The target is a lipoyl-binding domain-containing protein from Bacillota.

Target sequence: MIKYSENGLWIKQEDNRYTVGISPKGQDDIGDVSFVELFNQENLTIEDSFMSVEAAKAVTEFVSPLSGKVVAWHTELEDNPEMLNQVDTAVNWIYTLEEVDEAAFASLLDKDLPIVCEKKEGCEN

Starting binder sequence: SNLENYKLQIVVYFEDGRIETIKKEFVLPKSIFLDKEIMTKIVKDLLKENGITVELEVVRMFESRKGNITYAFEQVKKDGEELIAHAGVRKAN

The predicted pose of the binder on its target:
Amino acid sequence: MIKYSENGLWIKQEDNRYTVGISPKGQDDIGDVSFVELFNQENLTIEDSFMSVEAAKAVTEFVSPLSGKVVAWHTELEDNPEMLNQVDTAVNWIYTLEEVDEAAFASLLDKDLPIVCEKKEGCEN
Amino acid sequence: SNLENYKLQIVVYFEDGRIETIKKEFVLPKSIFLDKEIMTKIVKDLLKENGITVELEVVRMFESRKGNITYAFEQVKKDGEELIAHAGVRKAN
Repeated sequence: MIKYSENGLWIKQEDNRYTVGISPKGQDDIGDVSFVELFNQENLTIEDSFMSVEAAKAVTEFVSPLSGKVVAWHTELEDNPEMLNQVDTAVNWIYTLEEVDEAAFASLLDKDLPIVCEKKEGCEN
Repeated sequence: SNLENYKLQIVVYFEDGRIETIKKEFVLPKSIFLDKEIMTKIVKDLLKENGITVELEVVRMFESRKGNITYAFEQVKKDGEELIAHAGVRKAN
């Protein structure tokens, strides 16, 4: 099951694990990624900053849409930040949580926010 | 004045869509990387060592919460290849 946050993240639930990555809306907001800083917390609370990104359009800190225990970080992102530009969620994932409140997950968005684009370029694909 | 081990990464975006990454380690005080003129020279010299000769201008500088330093550069003059370069520095340990 997949949900989305307003700040450009996707969240996939697989059993008791919740994996978080950058959504198409999040990718569009920041543009091509040059640097990633993972904060490597062992636990996150909703709205905790977990990552800083230097990108073509912005320097952005991302905050967690969920509280929980961090059981994995995608540590290769710091040496390979362009992975966040990919569409494959197996590549653009960032961290995995356990001990997540299911009601908090259920309250997340069912669809990613729309990307605003000009008619002449990129909108059909 | 405290010497520390830093990792520098340069990501070069070429007009044709090629992306190249250059990595280097330094033992230098952090203040060196905060100096825009010195950082510009470090980046230019590393690009030249990798076959890229360009004049660069700093268009953005940022220091993160963990003290990581990033720069965005644009080419001032076309002396060779057209490019945009981002450079980032972080502690190695």

All structures and outcomes here are computed predictions, not experimental measurements.

## Position 90 to glutamine

Problem: The binder's Arg90, on strand 5, forms a salt bridge with the target's Asp79. What happens with glutamine in place of Arg90?

Solution: The mutant ranks far worse than the starting binder, which remains the working design. No reliable binding arrangement emerges. Glutamine can form hydrogen bonds, but probably lacks the charge and reach that suit this acidic patch.

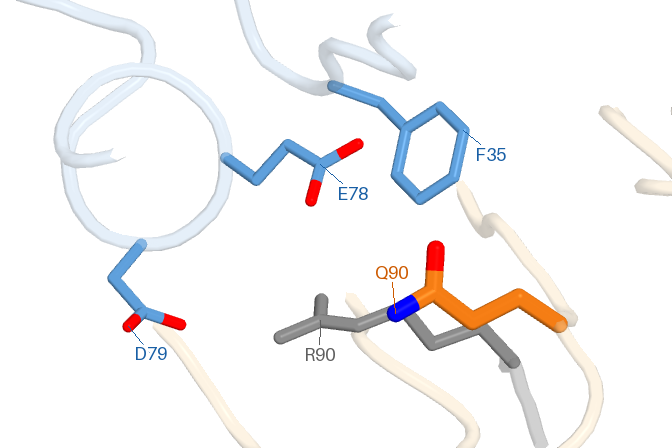
Glutamine (orange) in place of the binder's Arg90 (gray), with target residues Phe35, Glu78 and Asp79 in blue. Each close-up shows one of several predicted models, with close polar atoms joined by dashes; the text goes by what most predictions agree on, which may be fewer bonds.

## Position 60 to tyrosine

Problem: On binder strand 3, Arg60 forms a salt bridge with target Glu54, hydrogen-bonds to the backbone of Ala55 and rests against Val59. How does tyrosine in place of Arg60 fare?

Solution: It underperforms in silico and is dropped. Its placement on the target is uncertain, but a neutral ring cannot pair with Glu54 as arginine does, which may explain the loss.

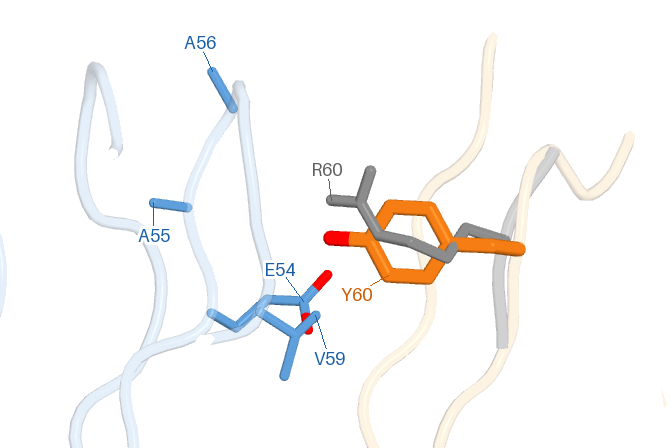
Tyrosine in place of binder Arg60, overlaid on the earlier pose, with target Glu54, Ala55 and Val59.

## Positions 9 and 23

Problem: Binder Gln9, on strand 1, lies against target Phe35, while binder Lys23, on strand 2, grazes target Asp79. What follows from histidine in place of Gln9 and aspartate in place of Lys23?

Solution: The pair is computed to be highly unfavorable and is not kept. The complex cannot be modelled with confidence. Aspartate might repel Asp79, or histidine might fit poorly against Phe35, but their effects cannot be separated.

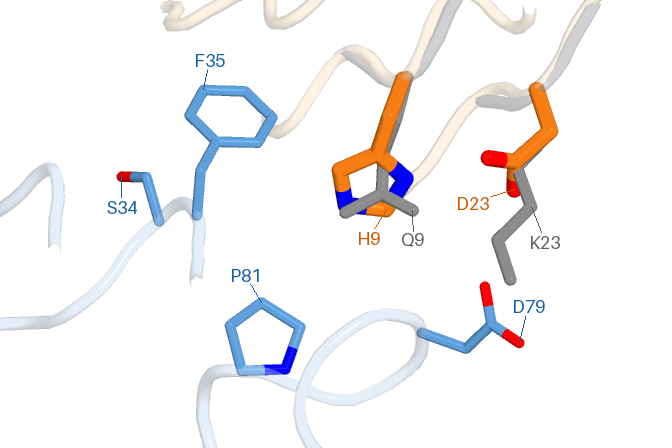
Histidine and aspartate in place of binder Gln9 and Lys23, overlaid on the earlier pose, with target Phe35 and Asp79.

## Position 58 to leucine

Problem: The binder's Val58, on strand 3, has no lasting contact with the target. Does leucine in place of Val58 matter?

Solution: The mutant ranks about level with the working design, so valine stays. Leucine also makes no consistent contact, which probably explains the tolerance. Elsewhere, binder Arg90 settles against target Glu78 and hydrogen-bonds to its backbone, without evident benefit.

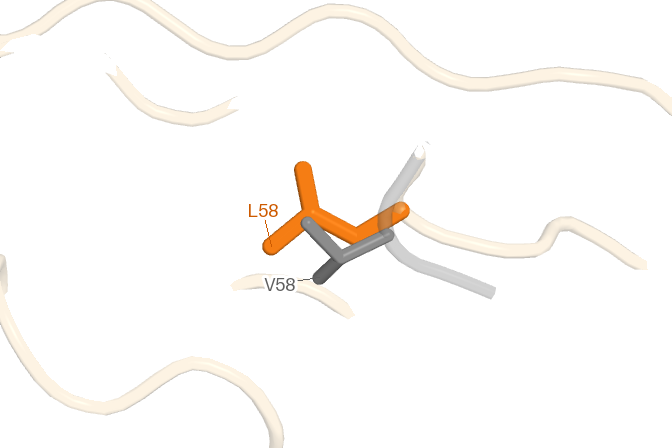
Leucine in place of binder Val58, with no target residue near enough to draw.

## Position 90 to histidine

Problem: What does histidine in place of Arg90 do, given that this binder arginine pairs with target Asp79?

Solution: The modelled interaction gets weaker, and arginine is retained. No dependable pose is found. Histidine is shorter and mostly uncharged at neutral pH, so it likely shares glutamine's shortcomings here.

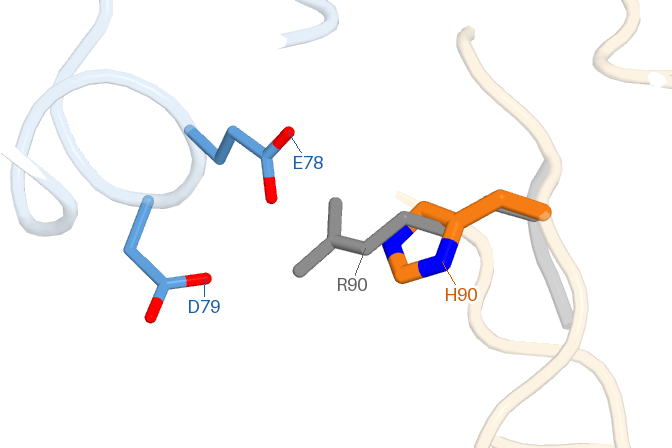
Histidine in place of binder Arg90, overlaid on the earlier pose, with target Glu78 and Asp79.

## Position 62 to glutamine

Problem: Phe62, on binder strand 3, sits against the target's Val59. How does glutamine in place of Phe62 compare?

Solution: It ranks better and becomes the working design. Glutamine only brushes Val59, but contacts shift elsewhere. Binder Gln9 meets target Pro81, binder Lys66 gains a backbone hydrogen bond with target Glu37, and binder Arg90 bonds to the backbone of target Glu78. Binder Asn68 loses its bond to Glu37. Removing the bulky ring may let the binder settle more favorably.

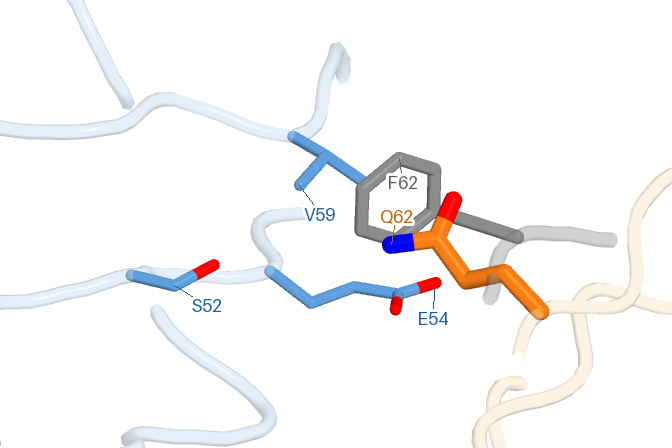
Glutamine in place of binder Phe62, with target Ser52, Glu54 and Val59.

## Positions 13 and 90

Problem: Binder Tyr13, on strand 1, now hydrogen-bonds to the target backbone at Asp32 and touches Ala56. Binder Arg90 lies against target Phe35 and Glu78 and bonds to the backbones of Val36 and Glu78. What about arginine in place of Tyr13 with glutamate in place of Arg90?

Solution: The mutant ranks far worse and is discarded, with no trustworthy pose. Reversing the charge at position 90 beside an acidic patch is a plausible cause, though losing the ring at 13 may contribute.

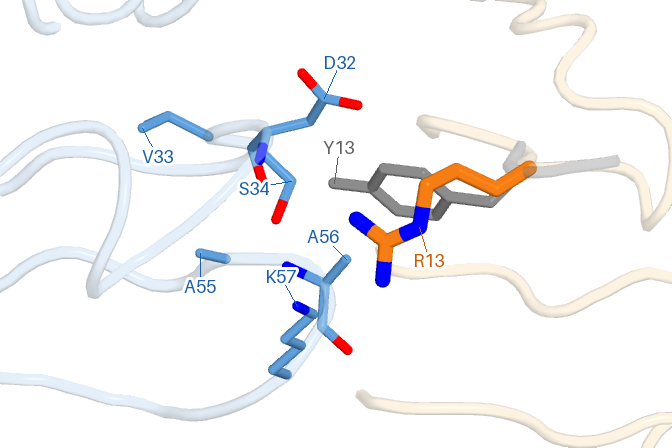
Arginine in place of binder Tyr13, overlaid on the earlier pose, with target Asp32, Ser34 and Ala56.

## Position 70 to isoleucine

Problem: On binder strand 4, Thr70 touches target Phe35 and hydrogen-bonds to target Glu54. What is the effect of isoleucine in place of Thr70?

Solution: The modelled interaction gets stronger, and Ile70 joins the working design. It nestles against both Phe35 and Glu54, suggesting that added nonpolar contact outweighs the lost hydrogen bond. Binder Tyr13 also gains packing against target Asp32, and binder Asn68 recovers its bond to target Glu37.

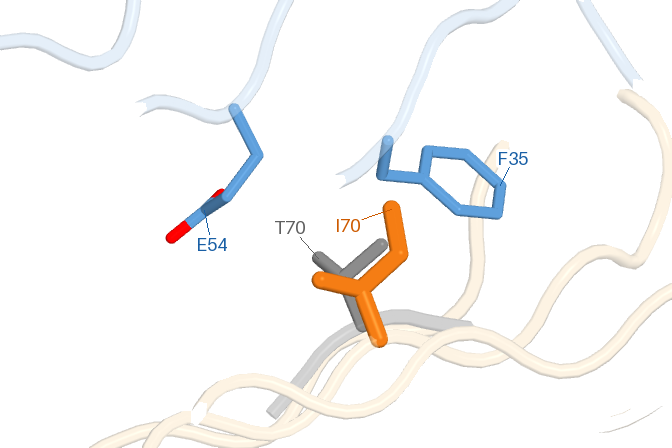
Isoleucine in place of binder Thr70, with target Phe35 and Glu54.

## Position 64 to aspartate

Problem: The binder's Ser64, on strand 3, hydrogen-bonds to target Glu37. How does aspartate in place of Ser64 perform?

Solution: It underperforms badly in silico, so serine stays. The binder finds no convincing position on the target. The likely reason is that a hydroxyl able to donate a hydrogen bond to Glu37 gives way to a carboxylate that repels it.

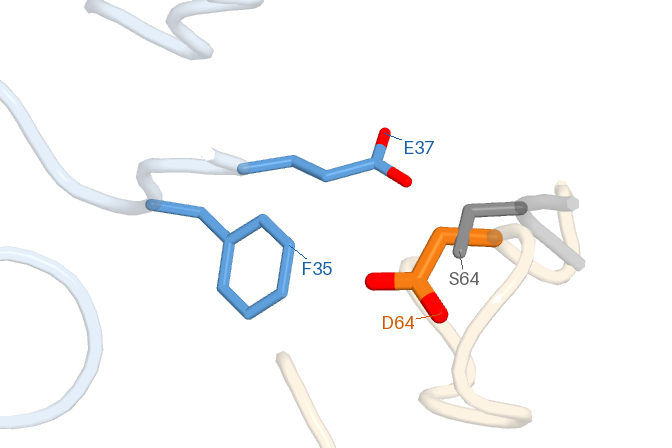
Aspartate in place of binder Ser64, with target Phe35 and Glu37.

## Position 64 to glutamate

Problem: What happens with the longer glutamate in place of Ser64, the same binder serine that bonds to target Glu37?

Solution: This mutant ranks worse than the working design and is set aside. Glutamate touches Glu37, bringing like charges together. Binder Asn68 loses its contacts with target Phe35 and Glu37, while binder Gln9 and His86 meet Phe35. Repulsion probably hurts both acidic mutants, with glutamate's flexibility perhaps softening the cost.

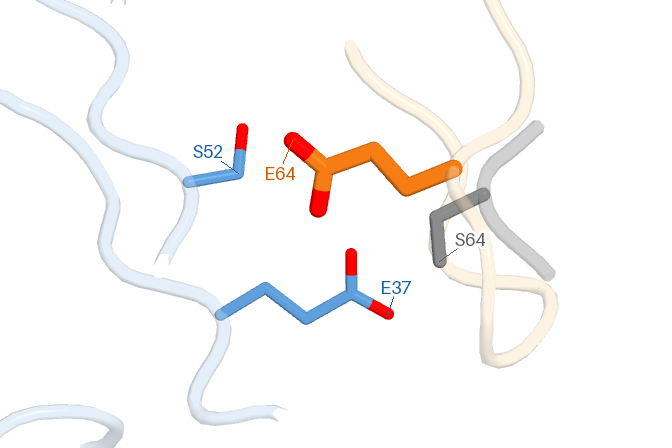
Glutamate in place of binder Ser64, with target Glu37 and Ser52.

## Position 89 to isoleucine

Problem: Val89, on binder strand 5, only skims target Phe35. What comes of isoleucine in place of Val89?

Solution: The change is computed to be roughly neutral and is not adopted. Isoleucine is just as peripheral, so its extra carbon seems to add little. Binder Arg90 loses a salt bridge that it makes with target Glu78 in the working design, at no apparent cost.

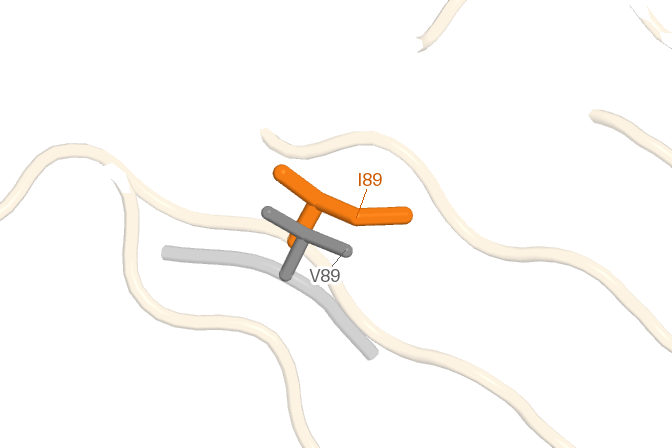
Isoleucine in place of binder Val89, with no target residue within drawing range.

## Positions 11 and 13

Problem: On binder strand 1, Val11 touches target Ser34. Binder Tyr13 lies against target Asp32, Ser34 and Ala56 and bonds to the Asp32 backbone. How do threonine in place of Val11 and phenylalanine in place of Tyr13 fare?

Solution: The mutant outperforms the working design in silico, and both changes are carried forward. Each residue keeps its predecessor's packing, while the bond to Asp32 disappears. Tyrosine's hydroxyl thus seems dispensable, but the contacts do not explain the gain or show which change supplies it.

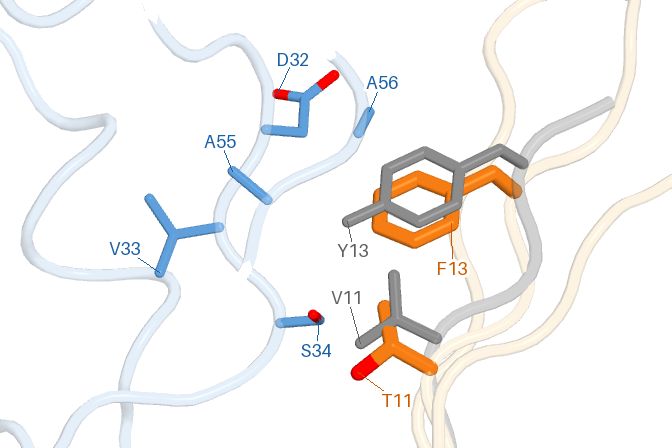
Threonine and phenylalanine in place of binder Val11 and Tyr13, with target Asp32, Ser34 and Ala56.

## Positions 7 and 13

Problem: Lys7, on binder strand 1, forms a salt bridge with target Asp79, and binder Phe13 rests on target Asp32, Ser34 and Ala56. What results from methionine in place of Lys7 and valine in place of Phe13?

Solution: The modelled interaction gets much weaker, and neither change is kept. The bound arrangement is uncertain. Methionine cannot form the salt bridge and valine covers less surface than a ring, so either or both could be responsible.

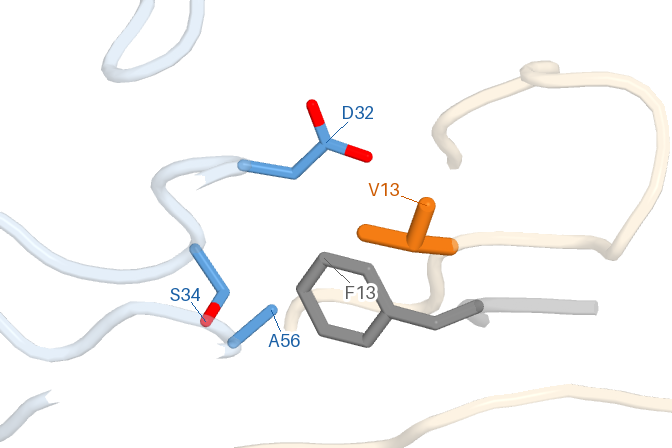
Valine in place of binder Phe13, with target Asp32, Ser34 and Ala56.

## Positions 66 and 89

Problem: Lys66, in a binder loop, touches target Glu37, makes backbone hydrogen bonds with Glu37 and Leu38, and forms a salt bridge with Glu78. Binder Val89 grazes target Phe35. What about leucine in place of Lys66 with isoleucine in place of Val89?

Solution: The ranking is essentially unchanged, and the working design stands. Leu66 lies against target Glu37 and Phe39, while Ile89 hardly reaches Phe35. The new nonpolar contact may offset lysine's lost polar interactions.

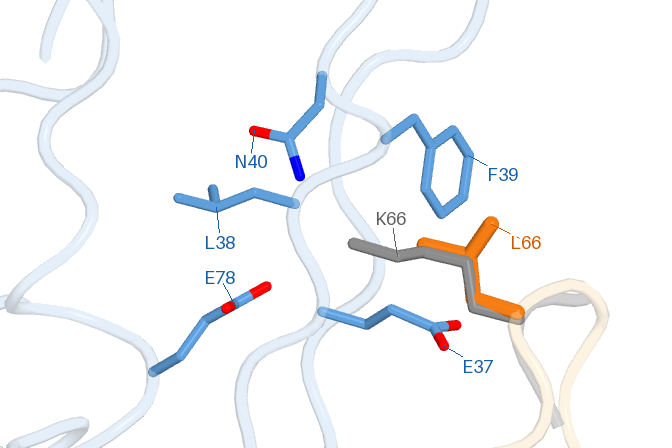
Leucine in place of binder Lys66, with target Glu37, Leu38, Phe39 and Glu78.

## Position 90 to leucine

Problem: Binder Arg90 now lies along target Phe35 and Glu78, bonds to the Val36 backbone and forms a salt bridge with Glu78. How does leucine in place of Arg90 compare?

Solution: It is computed to be strongly unfavorable, and arginine stays. Leucine keeps only the Phe35 contact, and binder Gln9 parts from target Pro81. As with the other replacements here, the site appears to need arginine's combination of length, charge and hydrogen bonding.

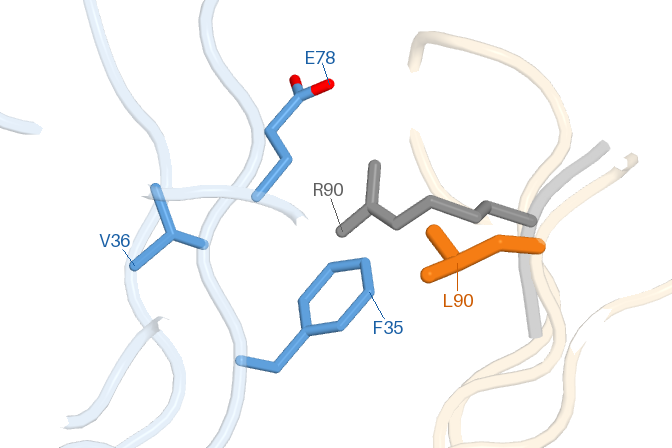
Leucine in place of binder Arg90, with target Phe35, Val36 and Glu78.

## Positions 11 and 68

Problem: Binder Thr11 touches target Ser34. Asn68, on binder strand 4, rests against target Phe35 and hydrogen-bonds to Glu37. What follows from valine in place of Thr11 and aspartate in place of Asn68?

Solution: The pair ranks worse and is dropped. The contacts with Ser34 and Phe35 persist, but Asp68 puts a negative charge beside Glu37, and binder Arg90 loses its salt bridge to target Glu78. Repulsion is a likely cause, although the return to valine may also count.

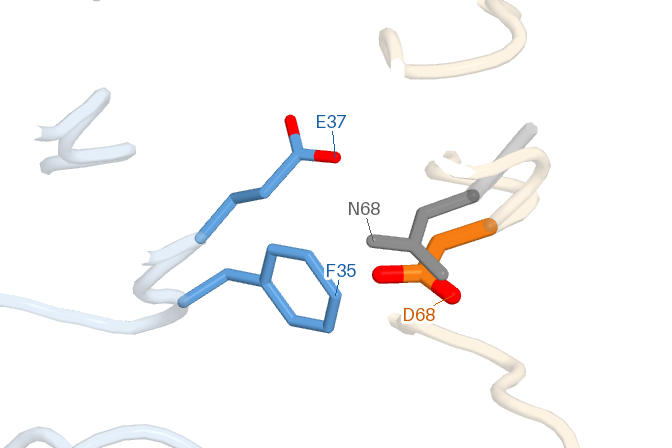
Aspartate in place of binder Asn68, with target Phe35 and Glu37.

## Position 23 to leucine

Problem: In the working design, binder Lys23 hydrogen-bonds to target Asn80 and the backbone of Asp79. What does leucine in place of Lys23 do?

Solution: The mutant underperforms in silico, so lysine remains. Leucine makes no persistent contact with the target, presumably because it is shorter and has no amino group to offer these polar partners.

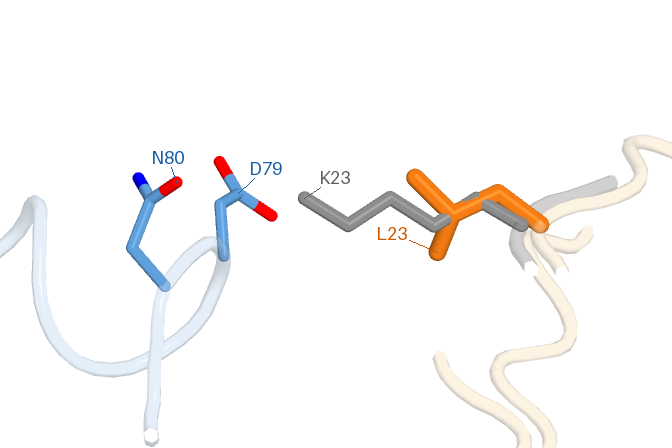
Leucine in place of binder Lys23, with target Asp79 and Asn80.

## Position 68 to isoleucine

Problem: Binder Asn68 touches target Phe35 and hydrogen-bonds to Glu37. How does isoleucine in place of Asn68 perform?

Solution: It ranks far worse and is not kept. Isoleucine meets Glu37 without a hydrogen bond. Binder positions 68, 70 and 90 all lose their packing on Phe35, which binder Gln9 and His86 now touch. Asparagine's amide probably both satisfies Glu37 and helps hold this region in place.

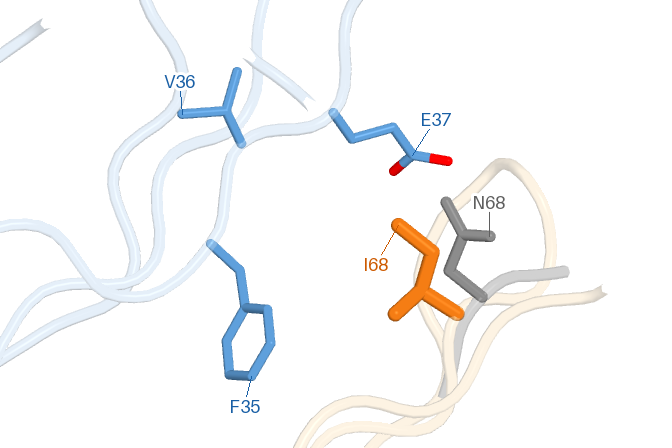
Isoleucine in place of binder Asn68, with target Phe35, Val36 and Glu37.

## Positions 60 and 68

Problem: Binder Arg60 forms a salt bridge with target Glu54, and binder Asn68 contacts target Phe35 and Glu37. What happens with serine in place of Arg60 and aspartate in place of Asn68?

Solution: The modelled interaction gets much weaker, and both changes are discarded. Ser60 has no stable target contact, and Asp68, still against Phe35, sits near the like-charged Glu37. Binder Ile70 leaves Glu54, which gains a bond from binder His86, and binder Arg90 loses its salt bridge. Lost attraction and added repulsion plausibly combine.

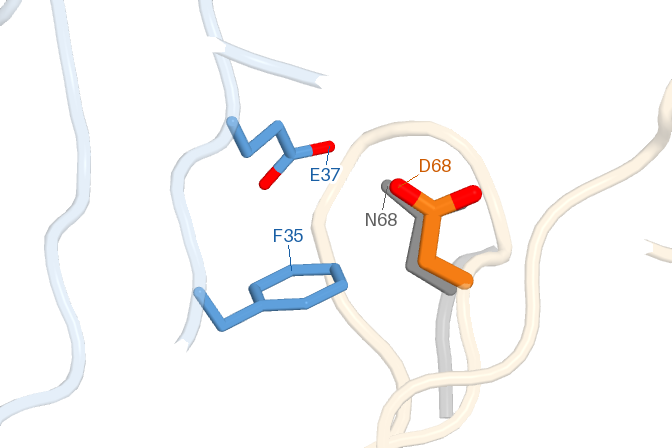
Aspartate in place of binder Asn68, with target Phe35 and Glu37.

## What the predictions favor

The best design carries threonine in place of Val11, phenylalanine in place of Tyr13, glutamine in place of Phe62 and isoleucine in place of Thr70. It ranks far better than the start, and its interface is predicted with confidence.

Final binder sequence: SNLENYKLQITVFFEDGRIETIKKEFVLPKSIFLDKEIMTKIVKDLLKENGITVELEVVRMQESRKGNIIYAFEQVKKDGEELIAHAGVRKAN

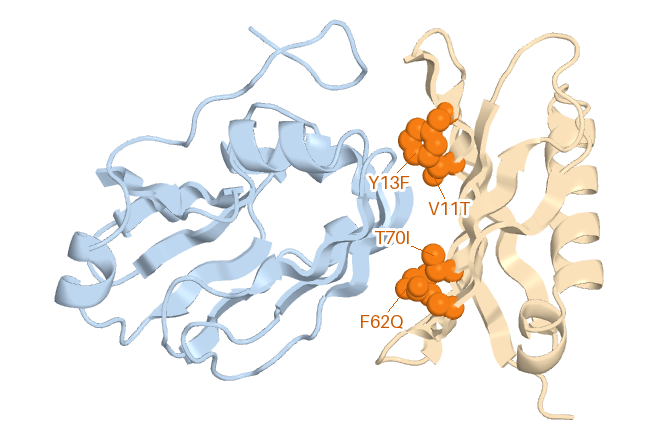
The whole final complex, with the target pale blue, the binder pale orange and side chains that differ from the start as orange spheres.

The predictions favor positive charges facing the target's acidic residues. The clearest case is binder Arg90, near target Glu78, where every replacement tried ranks lower. Binder Arg60 pairs with target Glu54, and binder Lys23 reaches target Asp79 and Asn80. Binder Lys7 and Arg65 pair with target Asp79 and Glu61 respectively, though neither is changed on its own. Opposite target Glu37, small neutral hydrogen-bond donors are preferred, namely binder Ser64 and Asn68.

Packing is favored from isoleucine at binder position 70, against target Phe35 and Glu54, while position 62 does better with glutamine than with phenylalanine. A ring at binder position 13 and threonine at 11 seem to suit the surface around target Ser34, although that evidence comes only from paired changes.

The predictions argue against acidic side chains near target Glu37, nonpolar replacements for binder Asn68 or Lys23, and giving up the binder's arginines at 60 and 90.